Substitutions in a minibinder against an Acidiplasma tetrapyrrole methylase domain-containing protein

The binder covered a patch of the target, a tetrapyrrole methylase domain-containing protein from Acidiplasma, where the end of a helix met neighbouring strands and loops. A phenylalanine and a tyrosine lay side by side there, among charged and polar residues. The 69-residue minibinder faced them mainly with its first two helices and the connecting loop.

Target sequence: MNELYVVGLGPGDPDLITVKGYKMLMDADLIYYPYTSFKYAENILIALGIDKKKMQPLEFPIRSLDLLKKIRENACRIKNSLEFYDSVVYAVEGDPMLYSTFLDLYRYLDCKVRFIPGISSINAAAAIFGIPMAEKDEIFTIIPAVNDYEYMKKMIMGTKNGAIIKAIGAKDVLKKLLDDEHLKKYYIMENVSLKSQKIYNNINDIDSYMALVILK

Starting design: MTFSNAEMIDQAYQAVNNSDTSELRQRVLRRLIAKARNPRIKSILERMLAAVGAGDEARVQRLLKELQQ

Folding the sequences together gives this model.
């Protein structure tokens, strides 16, 4: 009764949920998920046939003072529900342990948590492109984009195989490094595994926060 | 473990609106009633349990509004 299960929903395509994650969602009495304007978690849950009555959206307002207070309130609500419900799940896009918004709640949860992994957008993009991420003893590096030319140049030059996430935040810097200076071969996918998925040939075409760059 | 009035009210709202079967609603409400320390809240929850069992959704919603006062 004191355990929360956190289920990775995968990259967007409902068919990419794990069998264990799906079974956990179907058997849940109550499912929390982050409410966002793009409704990624909500749409996946609906597409899986989850009863909307089980589905409880949690809000995380952007303003910093309200955000911390709201995170603590959401954590308390989840913990309290474990006393009254037999099976409580928190659903999150991708994988819960890789840059997920659940990690903000995790610091304030005073209960036992178990994690069901999910397919990250990085893994899904590599599979869709048919490009191995890394082989044998090669290193693979995940680089959150920063709008800093010298920092990003250092990170890209030090990387044989990698993924740049949140690429729109450093669009001009990445254009200089990848399109003008040709530091690495790259592949761009936006909205991985969603119906709105797009593949770009140029950094300038990146249009959303969900842009991912694979480096080879 | 003890729950504030606000916490009890929040969980009651969730039980009624985010539980997909009458049996789950009733099960959660019984557990809330067992933990309720405020006699007014406990009385409202008991009437809410009866209304859920009777399938009287309109009465359930009226009792939720009463509970928030």
């Amino acid at each position: 009764m004191n355990e929360l299960y956190v289920v990775g929903l995968g990259p967007g395509d409902p068919d990419l949920i794990t069998v264990k994650g799906y079974k956990m969602l179907m058997d849940a009495d109550l499912i929390y998920y982050p409410y966002t304007s793009f409704k990624y978690a909500e749409n996946i849950l609906i597409a899986l046939g989850i009863d909307k009555k089980k589905m409880q959206p949690l809000e995380f307002p952007i303003r910093s003072l309200d955000l911390l207070k709201k995170i603590r309130e959401n954590a308390c609500r989840i913990k309290n529900s474990l006393e009254f419900y037999d099976s409580v799940v928190y659903a999150v896009e991708g994988d819960p342990m890789l840059y997920s918004t659940f990690l903000d709640l995790y610091r304030y949860l005073d209960c036992k948590v178990r994690f069901i992994p999910g397919i990250s957008s990085i893994n899904a993009a590599a599979a869709i492109f048919g490009i191995p991420m890394a082989e044998k003893d090669e290193i693979f590096t995940i680089i959150p984009a920063v709008n800093d030319y010298e920092y990003m140049k250092k990170m890209i030059m030090g990387t044989k195989n990698g993924a740049i996430i949140k690429a729109i935040g450093a669009k001009d810097v990445l254009k200089k490094l990848l399109d003008d200076e040709h530091l690495k071969k790259y592949y761009i996918m936006e909205n991985v595994s969603l119906k709105s998925q797009k593949i770009y040939n140029n950094i300038n075409d990146i249009d959303s926060y969900m842009a991912l760059v694979i480096l080879k | 473990m003890t729950f504030s009035n606000a916490e009890m009210i929040d969980q009651a709202y969730q039980a009624v609106n985010n539980s997909d079967t009458s049996e789950l609603r009733q099960r959660v409400l019984r557990r809330l009633i067992a933990k309720a320390r405020n006699p007014r809240i406990k009385s409202i929850l008991e009437r809410m349990l009866a209304a859920v069992g009777a399938g009287d959704e309109a009465r359930v919603q009226r009792l939720l509004k009463e509970l928030q006062q």

All structures and effects on binding described here were computed, not measured in an experiment. Each step was made on the working design, meaning the best variant up to that point, and compared with it.

1. K35L replaced a lysine in binder helix 2 that lay against target F84. Due to this substitution, the predicted interaction was severely undermined, and the lysine stayed. The variant could not be placed on the target with confidence, so no contacts explained the loss. Lysine may have suited the spot because it can rest its long aliphatic stem on a ring while keeping its charge exposed.

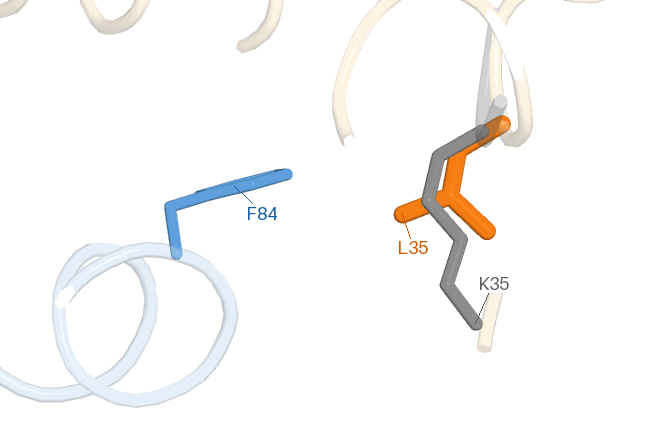
K35L beside target F84, with the old side chain in gray, the new one in orange and the target in blue. In every panel, a dashed line is a polar contact in that particular model; only those that persist from model to model count as bonds in the text.

2. S19L changed a serine in the binder's connecting loop that hydrogen-bonded to target Y85. The complex with this variant was predicted to be far weaker, and it was set aside. No reliable binding mode emerged. Leucine has no hydroxyl to offer the tyrosine, and its bulk may also have been hard to accommodate.

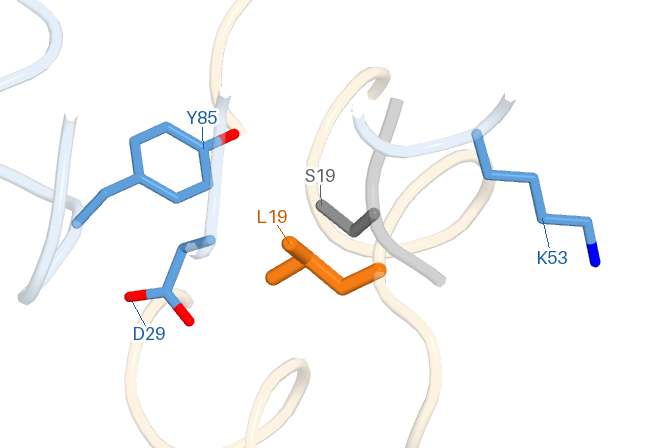
S19L with target D29, K53 and Y85.

3. L32Y put an aromatic ring in place of a helix 2 leucine that touched target F84. The variant showed greatly reduced predicted binding and was dropped. Its position on the target was uncertain, but a plausible reading was that tyrosine was too large or too polar for the space beside F84.

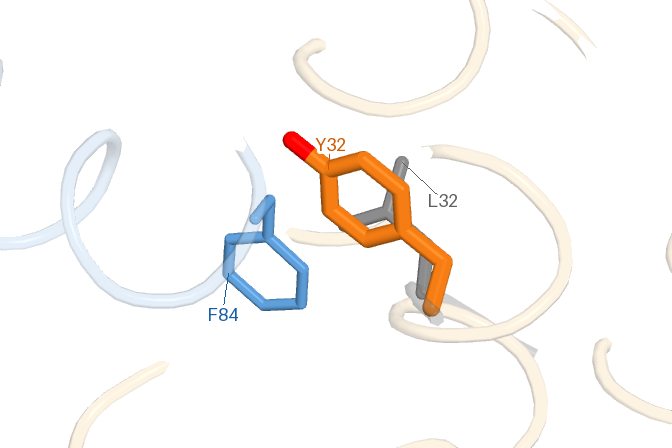
L32Y next to target F84.

4. V28I added a methyl group to a helix 2 valine nestled against target F84 and Y85. With this substitution, the modelled interaction was badly undermined, so valine remained. There was no dependable structure to inspect, although so large a penalty for so small a change suggested a tight fit against the two rings.

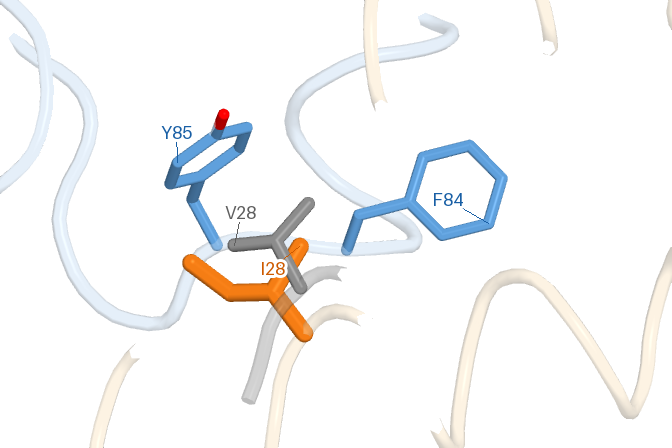
V28I with target F84 and Y85.

5. D20R reversed the charge of a binder loop aspartate that touched target K54 and sat against the likewise negative target D51. The complex was predicted to hold more tightly, and D20R entered the working design. The arginine rested on D51, probably relieving the repulsion. Elsewhere, binder N18 gained a hydrogen bond to the backbone of target K53, while binder R27 lost its salt bridge to target D29.

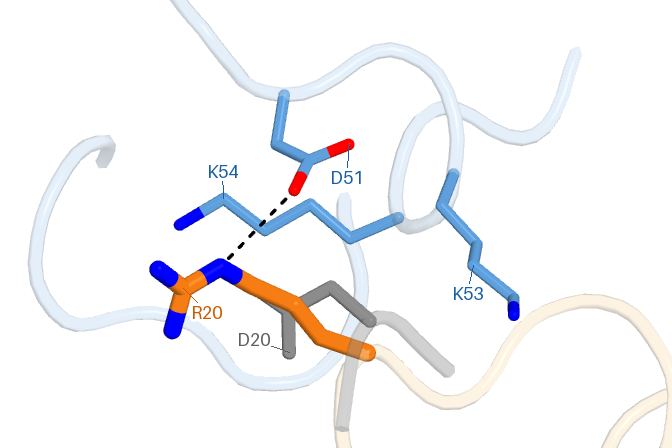
D20R with target D51, K53 and K54.

6. D10T removed a helix 1 carboxylate that lay against target R77 and formed a salt bridge with it. The variant showed sharply reduced computed binding, and the aspartate was retained. No trustworthy arrangement of the complex was found. Neutral threonine could not have supplied the ion pair, which was the likeliest cause.

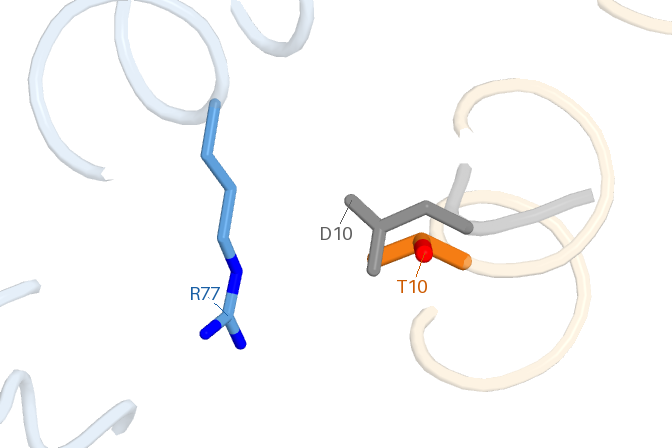
D10T beside target R77.

7. Q14I replaced a helix 1 glutamine that touched target L30 and hydrogen-bonded to target Y32. Due to Q14I, the predicted interaction was reinforced, and the substitution was carried forward. Isoleucine packed against target L30, R77 and Y85, and its backbone hydrogen-bonded to Y85. Binder Q11 gained a hydrogen bond to target S81, while binder N18 lost its bond to the target K53 backbone. Broader nonpolar packing apparently outweighed the polar contacts given up.

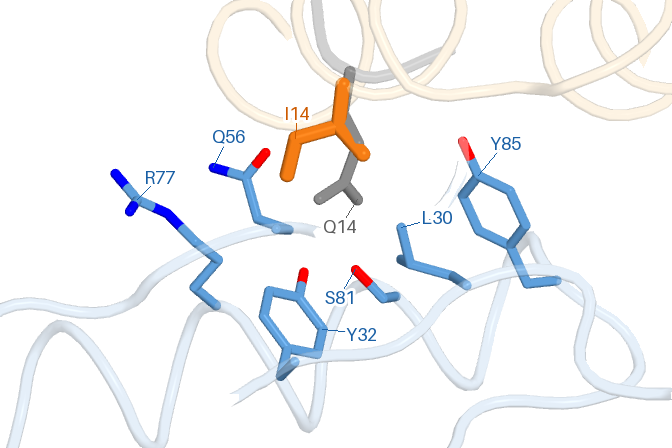
Q14I among target L30, Y32, Q56, R77, S81 and Y85.

8. S19R put a long, charged side chain in place of the loop serine that hydrogen-bonded to target Y85. The complex was expected to be much less stable than that of the working design, so serine stayed. The variant had no convincing placement. Since leucine and arginine fared alike despite their different chemistry, the position probably called for small size, the hydroxyl, or both.

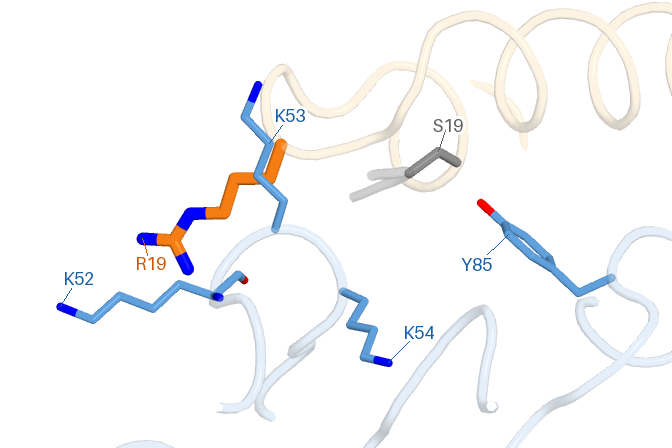
S19R, laid onto the working design's pose, with target K52, K53, K54 and Y85.

9. R20A trimmed the loop arginine that rested on target D51. The variant showed improved predicted binding and became the working design. Alanine only grazed target D51 and K53. The gain in step 5 had therefore probably come from removing the aspartate, with no need for a positive charge. The contacts did not reveal why alanine surpassed arginine.

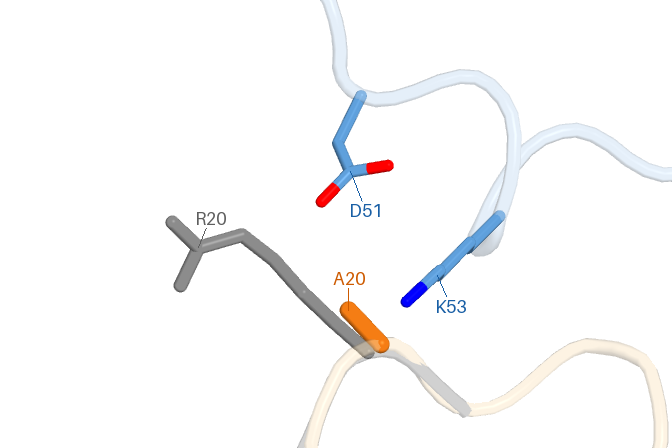
R20A with target D51 and K53.

10. Y13V exchanged a helix 1 tyrosine that made no consistent contact with the target. With this substitution, the computed interaction was strengthened, and valine was kept. It made no consistent contact either, so the interface offered no explanation, and any effect was presumably indirect.

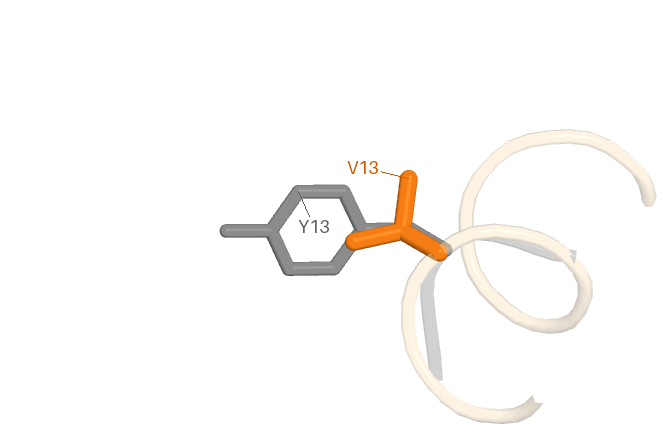
Y13V, with no target residue near enough to be drawn.

11. L32I moved the branch point of the helix 2 side chain lying against target F84. The complex was predicted to hold about as tightly as before, and the working design kept its leucine. Isoleucine also packed against F84. Taken with L32Y, this suggested that the site accepted aliphatic side chains of this size more readily than a larger, polar ring.

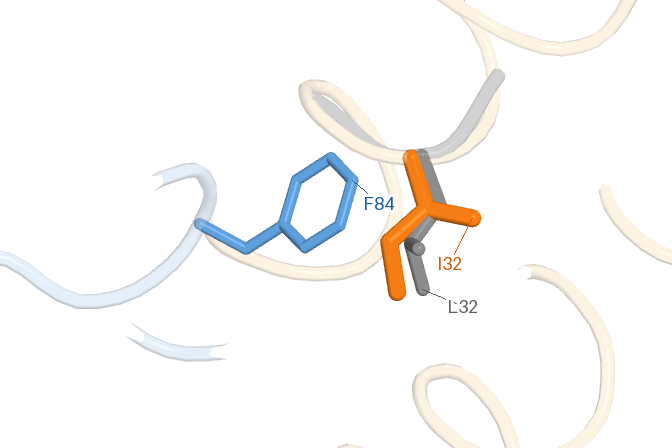
L32I next to target F84.

12. M1K+R27K changed the binder's first residue, which brushed target K79 and E83, and a helix 2 arginine that by then only skimmed target D29 and D86. The variant showed improved modelled binding, and both substitutions were carried forward. Binder K27 formed a salt bridge with target D86, binder K1 scarcely reached target N80, and binder K35 lost a salt bridge to target E83. The new ion pair may have contributed, but neither substitution was tested alone.

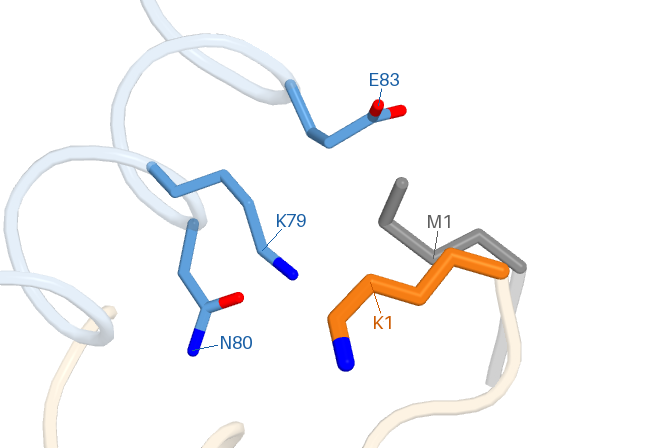
M1K with target K79, N80 and E83.

13. R31K altered a helix 2 arginine that packed against target F84, hydrogen-bonded to its backbone and formed a salt bridge with target D86. Due to R31K, the predicted interaction was undermined, and arginine stayed. Lysine preserved the packing and the salt bridge but not the backbone hydrogen bond, suggesting that the guanidinium group offered more than charge.

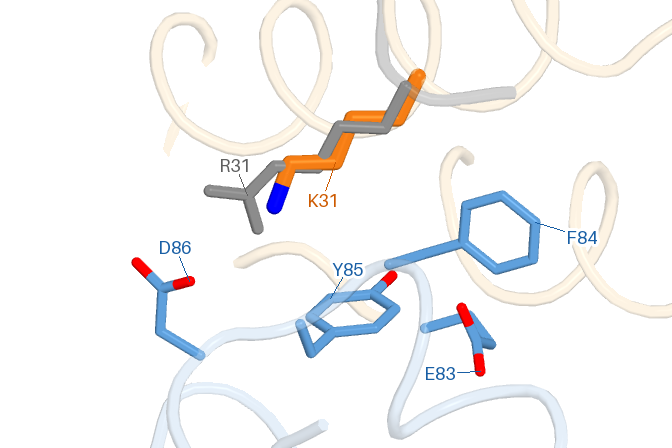
R31K with target E83, F84, Y85 and D86.

14. E7N+Q11F changed two helix 1 residues. Binder E7 lightly touched target C76 and N80, while binder Q11 packed against target N80, S81 and F84 and hydrogen-bonded to the S81 side chain and the R77 and S81 backbone. The complex was predicted to be far weaker, and neither substitution was kept. Binder N7 grazed N80, and binder F11 lay against R77, N80, S81 and F84 without the hydrogen bonds. Binder I14 and N18 also lost their packing on target R77 and Q56, respectively, and binder S19 its bond to target Y85. The ring may have disrupted a close polar fit, though E7N could not be excluded as a cause.

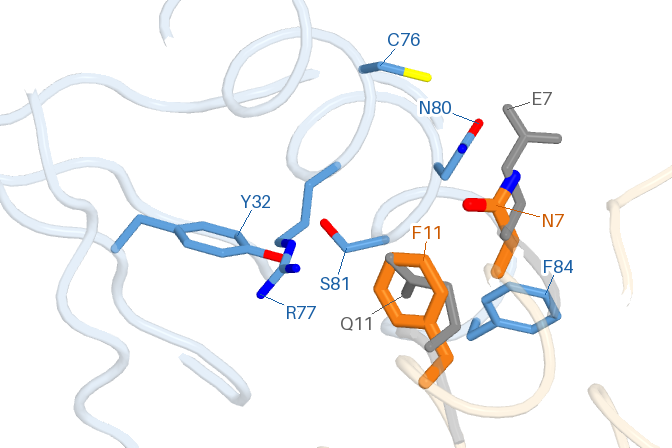
E7N+Q11F with target Y32, C76, R77, N80, S81 and F84.

15. R31N placed a short, neutral amide where the helix 2 arginine had engaged target F84 and D86. The variant showed greatly reduced predicted binding and was not retained. Asparagine still touched F84 but made neither the backbone hydrogen bond nor the salt bridge, probably for lack of reach and charge. Binder Q11 also lost its bond to the target S81 backbone.

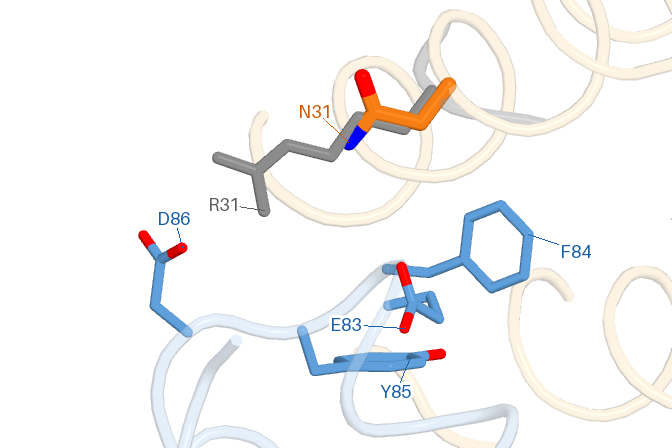
R31N with target E83, F84, Y85 and D86.

16. R31M swapped the same arginine, with its links to target F84 and D86, for a long, uncharged side chain. Due to R31M, the modelled interaction was severely undermined, and arginine again remained. Methionine kept only the packing against F84. Binder D10 gained packing on target R77, while binder Q11 lost its bond to the target S81 backbone. Length alone seemed insufficient, and the milder loss with lysine pointed to the value of the salt bridge.

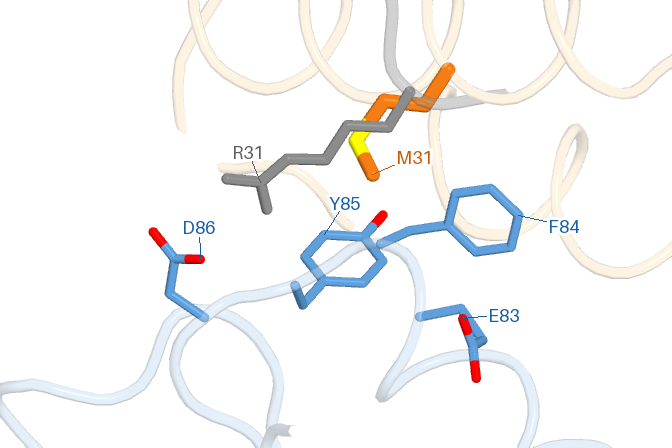
R31M with target E83, F84, Y85 and D86.

17. I14L+L32I changed the helix 1 isoleucine that touched target L30, R77 and Y85, and the helix 2 leucine beside target F84. The complex was predicted to hold less tightly, and the working design stood. Binder L14 kept L30 and Y85 and made a backbone hydrogen bond to Y85, but traded R77 for target Q56. Binder I32 still met F84, and binder Q11 lost a hydrogen bond to target S81. Because L32I alone had been neutral in a slightly earlier background, the altered shape at position 14 was the likelier cause.

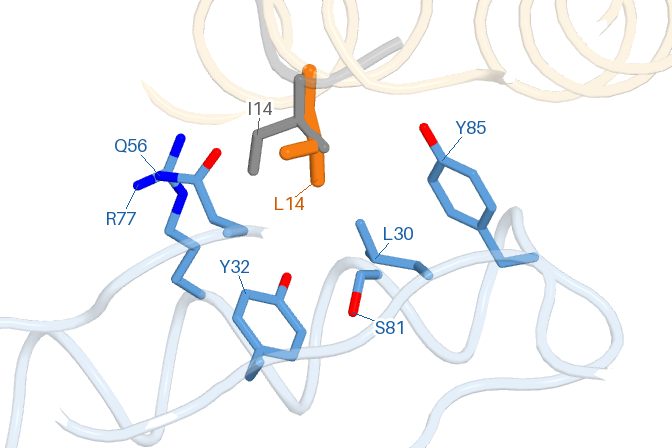
I14L among target L30, Y32, Q56, R77, S81 and Y85.

The best design overall carried M1K+Y13V+Q14I+D20A+R27K. It was predicted to bind far better than the starting design, and its interface was modelled with confidence.

Final design: KTFSNAEMIDQAVIAVNNSATSELRQKVLRRLIAKARNPRIKSILERMLAAVGAGDEARVQRLLKELQQ

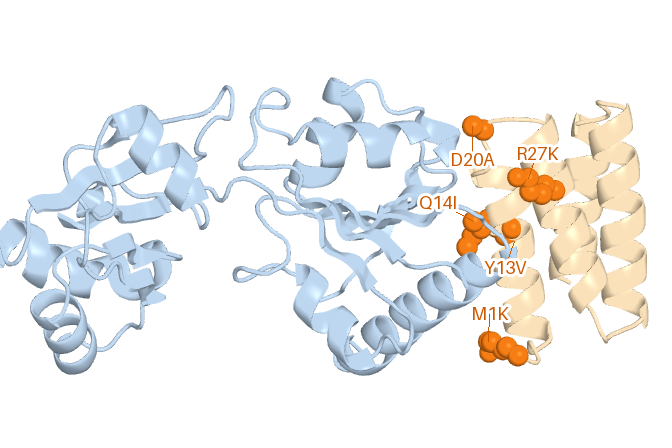
The whole final complex, with the target in pale blue, the binder in pale orange and the side chains that differ from the start as orange spheres.

Overall, the predictions favored a binder that fitted closely around target F84 and Y85. Binder F3, L24, V28, L32 and K35 supplied packing there, and isoleucine was the best residue tried at position 14, spanning target L30, R77 and Y85. The favored polar anchors were binder D10 opposite target R77, binder Q11 along the target helix, a small S19 bonding to target Y85, and an arginine at binder position 31 reaching both target D86 and the F84 backbone. In the final model, binder N18 also bonded to target Q56 and the K53 and M55 backbone, and binder K27 paired with target D86.

At the binder's margins, the predictions preferred alanine at position 20 and valine over tyrosine at 13. They disfavored an acidic residue beside target D51, larger side chains at binder positions 19, 28 and 32, and loss of charge at binder positions 10, 31 and 35.